Student: The target is the bacterial ATP synthase epsilon chain.

Target sequence: MKLSIATPLAIIVEVDEVAHLRAEDETGAFGILPGHADFLTALSLSVATWRDHTGREHHIALRGGTLEVRGGDTIRIATREAVADDDLRRLETEVLTSFRRRTEEEAQARLDAQRLYLAAIRQICRFLKPERPTGPPGASLVLPQDGLGS

Starting minibinder: SISEREIYEVAMRVAREQGIPVESEEDLSATIIVDPDGTLIAKIRIAAEKIVIPEEDLYRALDAALAKEGVLGGGHYRERGRYVEFYFEIPPN

Predicted starting complex, target first:
């Protein structure tokens, strides 16, 4: 099998003659061997391991992404971030912890940007719409004379 | 073509040969499923706690044994809770 792992910025891994790939998605760990039918899944935040033609194992931490198997012999991984290391323990502890933190920071930044956008829209709407007069509660039959809320 | 019973018997033979202690009916099962494109899939489910060899090596042993019975498709394996599931494509011919 051929294996390609890329981020938006670079191709990180491009190797031939992969004998086995172990990875994780939301349902758990899985292994892919040569001759697999076409397959597509969303990868979890995890460490993938492949075995080369010499029997040596290689490890890479992945910050989510997608895995696609095409033509029974080509594996393509697209991920936000990847770190290869021979030290599996470092990948599983330090690197994955850093990946989780970064993913959380990106999610918070998106929420903060949405809050700022909505606040700006409310301020603009306040300038464009005059304040509604306060009517008595029992005057609901005449409420429409000053306009209705949306 | 191969039956679920024949797949089960192959899986039990491989389990014995690999030293996998199948002690109850919950430890190993075999079914044939159909994927959305109509392809027949042999699914062998083995209790993860009983798998005493690397999952890759067990996959290869199952693949080799099934190939002798005419199940020649490539496949994959997947960890699912207390089980590992091994998947093999059954060719139409």
């Amino acid at each position: 099998m051929k294996l390609s792992i890329a981020t938006p910025l670079a191709i990180i891994v491009e190797v031939d003659e992969v004998a086995h790939l172990r990875a994780e998605d939301e349902t758990g760990a899985f292994g892919i061997l040569p001759g697999h039918a076409d397959f597509l899944t969303a990868l979890s935040l995890s460490v993938a391991t492949w075995r080369d033609h010499t029997g040596r194992e290689h490890h890479i931490a992945l910050r989510g992404g997608t895995l696609e198997v095409r033509g029974g012999d080509t594996i393509r991984i697209a991920t936000r971030e990847a770190v290869a290391d021979d030290d599996l323990r470092r990948l599983e502890t330090e690197v994955l912890t850093s990946f989780r933190r970064r993913t959380e920071e990106e999610a918070q930044a998106r929420l903060d940007a949405q809050r700022l956008y909505l606040a700006a829209i409310r301020q603009i709407c306040r300038f464009l719409k005059p304040e509604r007069p306060t009517g008595p509660p029992g005057a609901s039959l005449v409420l429409p004379q000053d306009g209705l809320g949306s | 073509s191969i039956s679920e019973r024949e797949i089960y018997e192959v899986a039990m033979r491989v389990a014995r040969e690999q030293g996998i202690p199948v002690e109850s009916e919950e430890d190993l099962s075999a079914t044939i499923i159909v994927d959305p494109d109509g392809t027949l899939i042999a699914k062998i489910r083995i209790a993860a706690e009983k798998i005493v060899i690397p999952e890759e090596d067990l996959y290869r042993a199952l693949d080799a044994a099934l190939a002798k019975e005419g199940v020649l498709g490539g496949g994959h394996y997947r960890e699912r809770g207390r089980y590992v599931e091994f998947y093999f494509e059954i060719p139409p011919n």

Every structure and binding effect discussed here is computed, not measured.

In the first trial, how is binding affected by R60Q together with Y77V?

Tutor: Negatively, and the predicted loss is large. In the starting binder, Arg60 hydrogen-bonds to the backbone of target Ala19 and rests against Leu33. Binder Tyr77, in the third strand, hydrogen-bonds to target His20, pairs its backbone with Gly31, and lies against both and Leu33. The variant has no reliable bound structure. Shorter side chains may leave this patch uncovered, but the two effects can't be separated here.

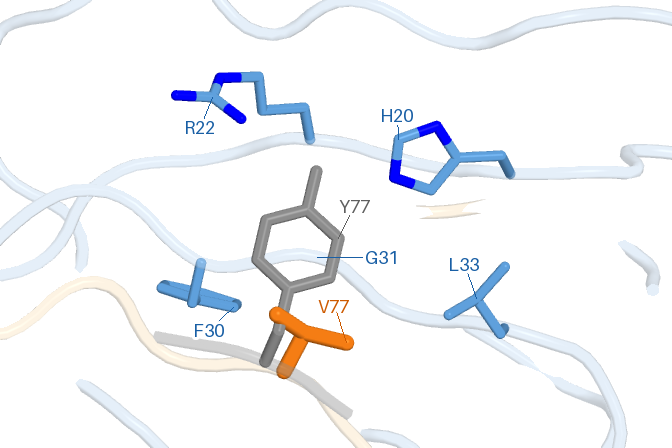
Y77V near target His20, Gly31 and Leu33, with the old side chain gray, the new one orange and target residues blue. The close-ups each come from a single predicted structure, whose polar contacts are dashed; the text counts only contacts that most of the models share.

Student: What would you expect from Y77Q alone, applied to the starting design?

Tutor: Expect much weaker binding, probably. Again the binder can't be placed with confidence, even with its Arg60 intact. Glutamine can form hydrogen bonds, but it lacks the broad ring that seems to suit the surface around target His20 and Leu33. The start remains the best design so far.

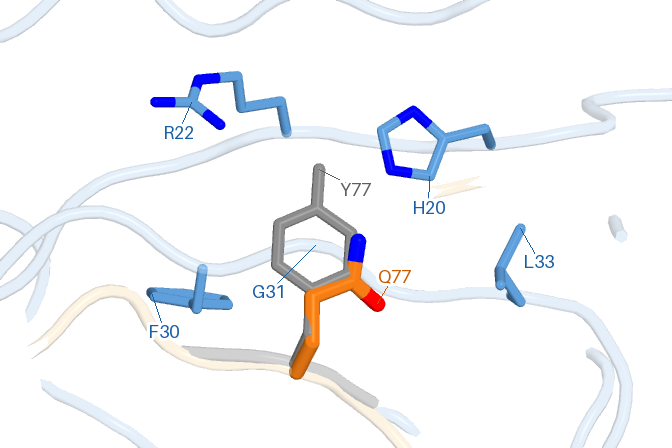
Y77Q beside target His20, Arg22, Phe30, Gly31 and Leu33.

Student: Up, down, or flat: binding after G73P?

Tutor: Up, by a large predicted margin. Gly73, in a binder loop, has no steady contact with the target. Pro73 nestles against target Gly35 and His36 and makes a backbone hydrogen bond with His36. Nearby, binder His76 trades target His36 for Phe39, binder Leu72 meets His36, and binder Tyr77 reaches target Phe30. Proline restricts the backbone, so it may hold the loop in a shape that fits. G73P is carried forward.

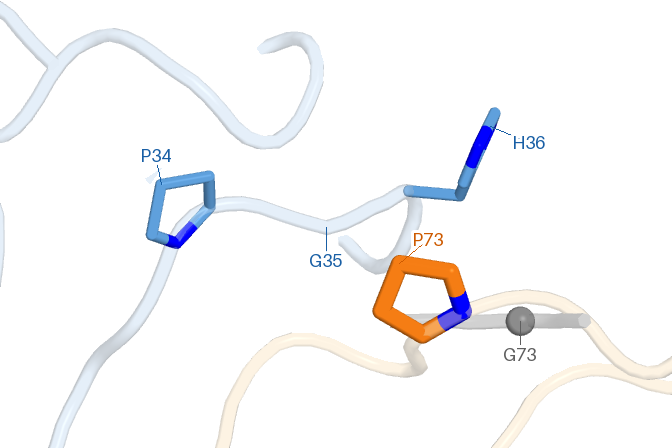
G73P with target Pro34, Gly35 and His36.

Student: Will Y59W let the binder engage the target more strongly?

Tutor: No, much less strongly, according to the prediction. Either ring, projecting from the binder's second helix, lies against target Leu33. With tryptophan, however, binder Arg60 leaves Leu33, binder Pro73 leaves target Gly35, and binder Gly74 loses its backbone bond to target Ala37. The larger ring may nudge the interface out of alignment. Tyr59 stays.

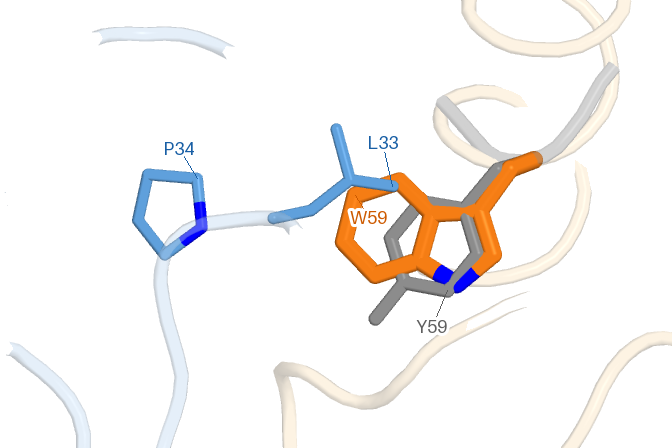
Y59W next to target Leu33 and Pro34.

Student: Is binding better after E56P and H76L, or not?

Tutor: Better, yes, as modelled. In the binder's second helix, Pro56 still touches target His20, but gives up glutamate's hydrogen bond to it and the salt bridge with target Arg51. In the third strand, binder His76 touches only target Phe39, while Leu76 contacts both Phe30 and Phe39. A nonpolar side chain plausibly suits those rings, although this trial alone can't assign the credit. Both mutations join the best design so far.

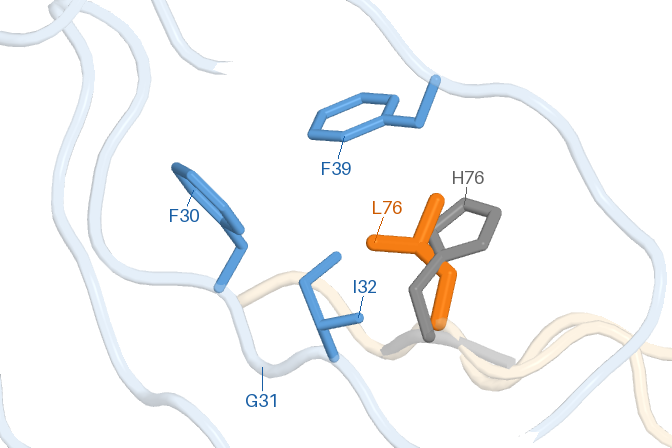
H76L with target Phe30, Gly31, Ile32 and Phe39.

Student: How is binding affected by L76T?

Tutor: Negatively, in the prediction. Binder Thr76 leaves the two target phenylalanines and instead touches and hydrogen-bonds to target His36. The salt bridge from binder Glu55 to target Arg22 disappears, as does the backbone bond from binder Gly74 to target Ala37. The new polar contact apparently doesn't repay the lost hydrophobic packing, so Leu76 stays.

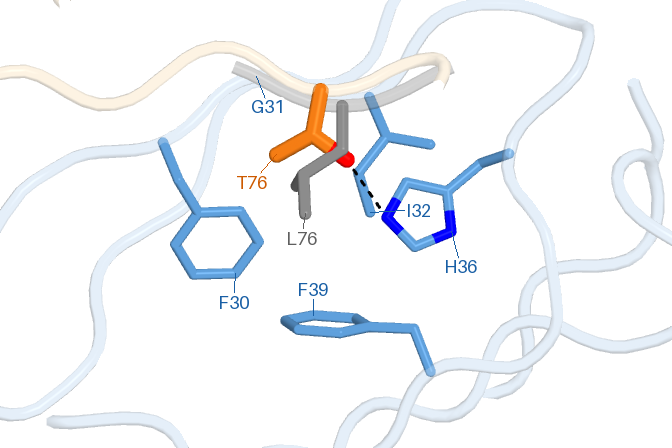
L76T among target Phe30, His36 and Phe39.

Student: What would you expect if G75L and L76I were applied together?

Tutor: Expect far weaker binding, most likely. In the best design so far, Gly75 makes a backbone hydrogen bond with target Leu33, while binder Leu76 covers the phenylalanines. The variant yields no trustworthy arrangement from which to read contacts. A side chain at 75 may crowd the loop, or isoleucine's branching near the backbone may fit poorly. Neither is kept.

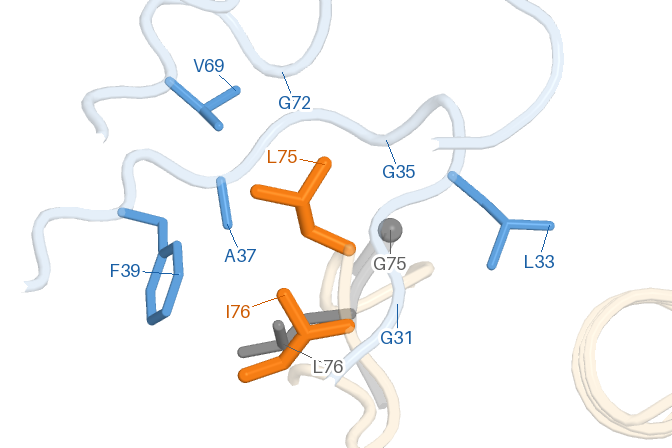
G75L and L76I with target residues including Gly31, Leu33, Ala37 and Phe39.

Student: Up, down, or flat: binding after G75Y with L76N?

Tutor: Down, and the computed drop is large. Binder Tyr75 lies against target His36, Ala37 and Phe39, and binder Asn76 turns from the phenylalanines to target Ile32, Leu33 and His36. Both form hydrogen bonds, but binder Leu72 loses its contact with His36, binder Pro73 its backbone bond there, and binder Glu55 its salt bridge. The new contacts seem to come at the expense of the loop's fit. The pair is dropped.

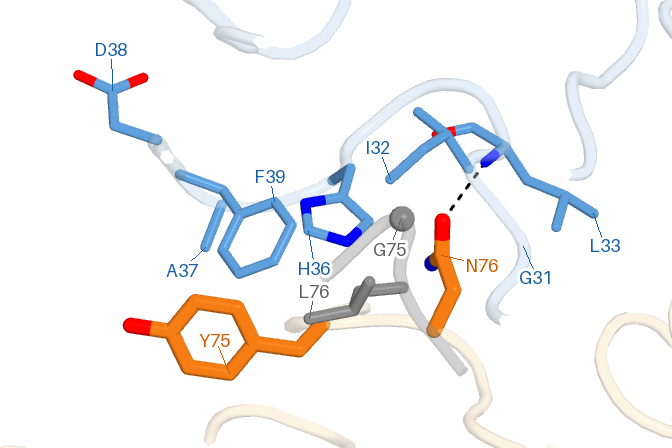
G75Y and L76N amid target Ile32, Leu33, His36, Ala37 and Phe39.

Student: Will L76Y make the binder hold the target more strongly?

Tutor: No, it is predicted to hold less strongly. Binder Tyr76 still meets target Phe30 and Phe39, and binder Arg78 even gains a contact with Phe30. The contacts don't explain the decline, but leucine remains preferred.

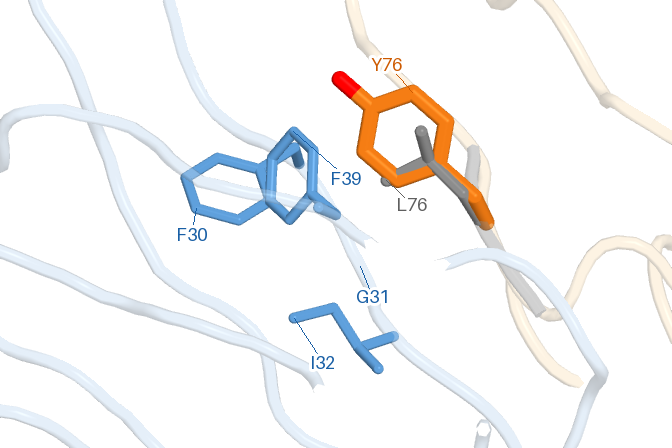
L76Y beside target Phe30, Gly31, Ile32 and Phe39.

Student: Is binding better after L76N on its own, or not?

Tutor: Not better. It's predicted to be far worse. Binder Asn76 abandons the phenylalanines for target His36. Binder Leu72 loses its packing and Pro73 its backbone bond at His36, and binder Glu55 loses its salt bridge, despite gains at binder Arg60 and Arg78. As with threonine, a small polar group seems ill suited to the aromatic patch, and this mutation does harm even without G75Y.

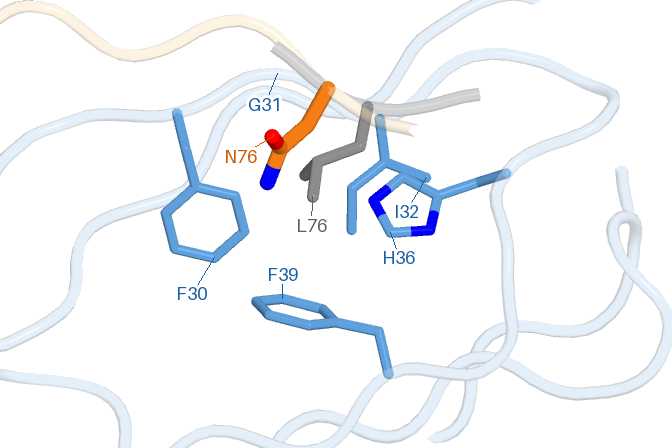
L76N near target Phe30, His36 and Phe39.

Student: How does R78A affect binding?

Tutor: Negatively, as computed. Arg78, in the binder's third strand, forms a salt bridge with target Asp25, hydrogen-bonds to Thr27 and leans on Phe39. Alanine only grazes target Ala29 and Phe30. Binder Arg80 picks up a bond to Thr27, but binder Gly74 loses its bond to target Ala37. Arginine's reach and positive charge probably both matter, and it stays.

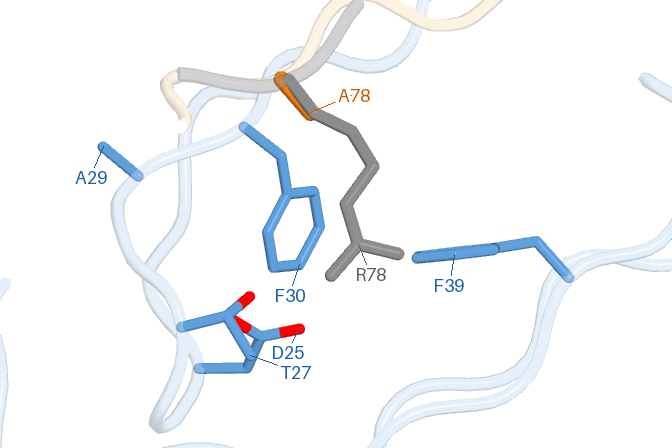
R78A with target Asp25, Thr27, Ala29, Phe30 and Phe39.

Student: What would you expect from R78P?

Tutor: Expect much weaker binding, with no dependable model of the complex. Proline removes the same charged side chain as alanine, and it also fits poorly within strands. It may distort the neighbouring backbone bonds, from binder Tyr77 to target Gly31 and from binder Glu79 to target Ala29. The best design so far is unchanged.

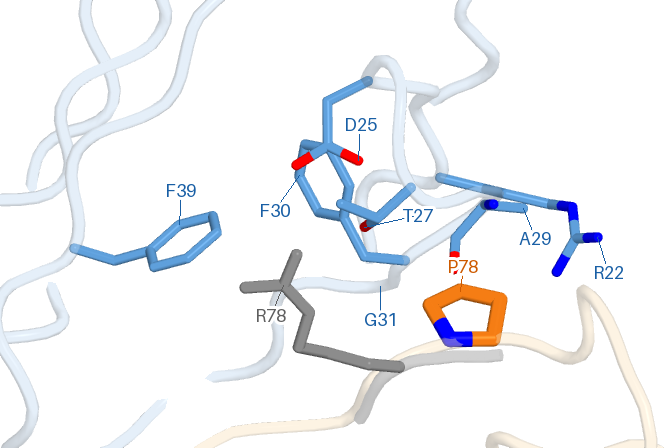
R78P, laid onto the earlier design's pose, near target Asp25, Thr27, Ala29 and Gly31.

Student: Up, down, or flat after G74T?

Tutor: Up, the prediction says. In the binder's loop, Thr74 keeps glycine's backbone bond with target Ala37, adds one with His36, and settles against Ala37. Binder Tyr77 loses its packing against target His20, though their hydrogen bond survives. Threonine may steady the loop while offering a little more surface. G74T is carried forward.

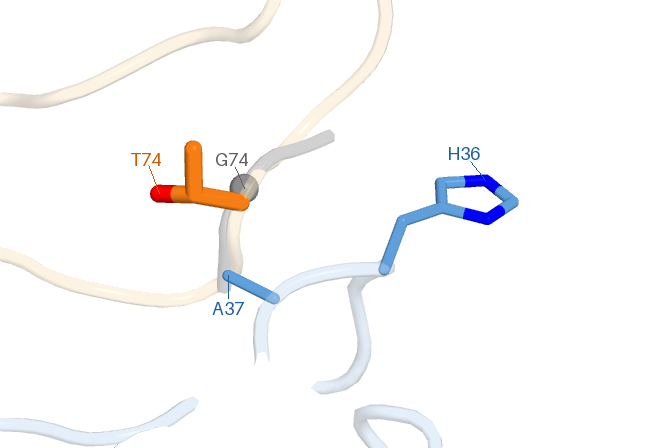
G74T alongside target His36 and Ala37.

Student: Will P56E, which restores the glutamate, let the binder engage more strongly?

Tutor: No, about as strongly in the model. Either binder residue contacts target His20 and Leu33. Glutamate adds a salt bridge with target Arg51, perhaps offset by the cost of drawing charges away from water. This suggests that H76L supplies most of the gain in the earlier pair. Pro56 stays.

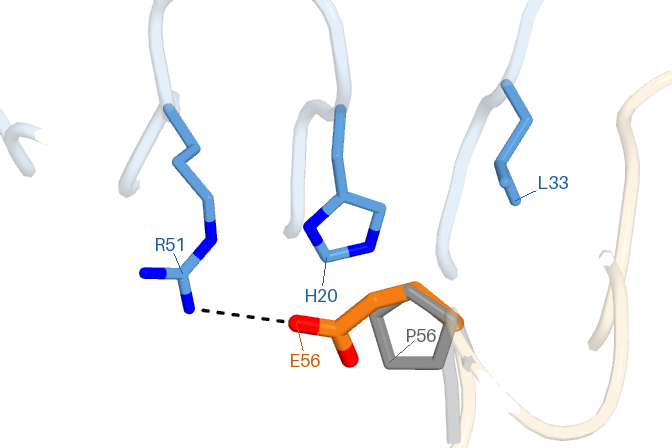
P56E with target His20, Leu33 and Arg51.

Student: Is binding better after T74G with G75Y, or not?

Tutor: Not better. It's predicted to be far worse, and the bound structure is too uncertain to read. Glycine at binder position 74 removes the threonine side chain beside target Ala37, while tyrosine at 75 may crowd the loop where it bonds to target Leu33. Their shares of the loss can't be separated, and neither is kept.

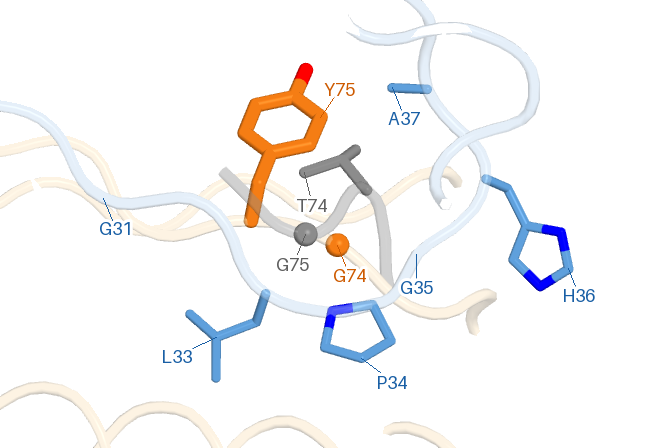
T74G and G75Y, laid onto the earlier design's pose, near target Leu33, Gly35, His36 and Ala37.

Student: How is binding affected by E89K?

Tutor: It isn't, really; predicted binding is roughly unchanged. Glu89, in the binder's fourth strand, only brushes target His36. Lysine hydrogen-bonds to that residue's backbone, but binder Thr74 loses its backbone bond with target Ala37. The changes may cancel, and Glu89 is retained.

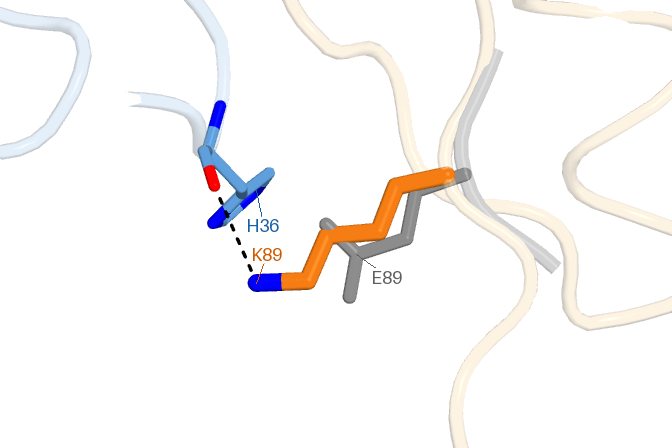
E89K beside target His36.

Student: What would you expect from G75W?

Tutor: Expect far weaker binding, probably. Binder Trp75 keeps the backbone bond with target Leu33 and spreads over Leu33 through His36, but the binder shifts. Its Asp57, Arg60 and Leu76 gain contacts, while its Leu72 comes off target His36 and its Pro73 loses both the contact with target Gly35 and the bond to His36. Glycine may suit this position because it leaves room for the two loops to meet.

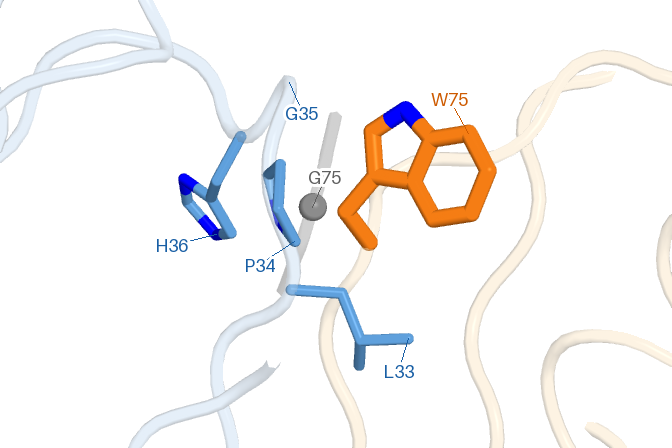
G75W with target Leu33, Pro34, Gly35 and His36.

Student: Which design is best overall?

Tutor: The one carrying E56P, G73P, G74T and H76L, which has a confidently modelled interface and is predicted to bind far better than the start.

Final sequence: SISEREIYEVAMRVAREQGIPVESEEDLSATIIVDPDGTLIAKIRIAAEKIVIPEPDLYRALDAALAKEGVLPTGLYRERGRYVEFYFEIPPN

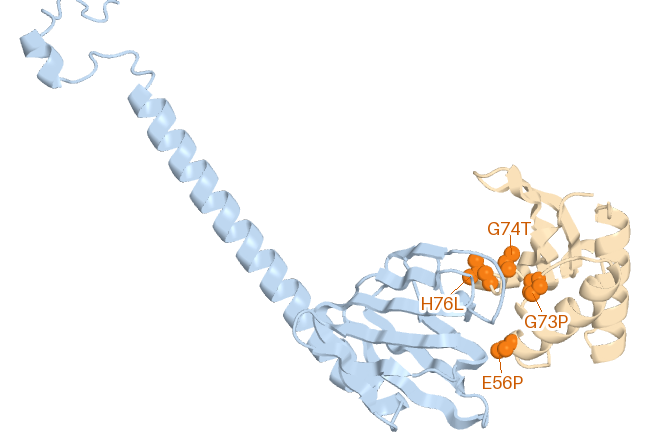
The whole final complex, with the target pale blue, the binder pale orange and side chains that differ from the start as orange spheres.

Student: What does this target want from a binder?

Tutor: The predictions favor a strand and loop that follow the target's backbone from Ala29 to Ala37. In the binder's loop, that means rigid Pro73 and compact Thr74 against target Gly35 to Ala37, with Leu72 alongside and glycine at 75. In its strand, they favor Leu76 against the target's phenylalanines, aromatic Tyr77 by target His20 and Leu33, and long, positive Arg78 toward target Asp25. Binder Glu79 pairs with target Arg22, though no trial varies it.

On the binder's helix, tyrosine is preferred to tryptophan at 59, and 56 accepts proline or glutamate. The predictions argue against bulk at 75, polar residues or tyrosine at 76, losing the ring at 77, and alanine or proline at 78. Added contacts seem to be worth little when they unseat the loop.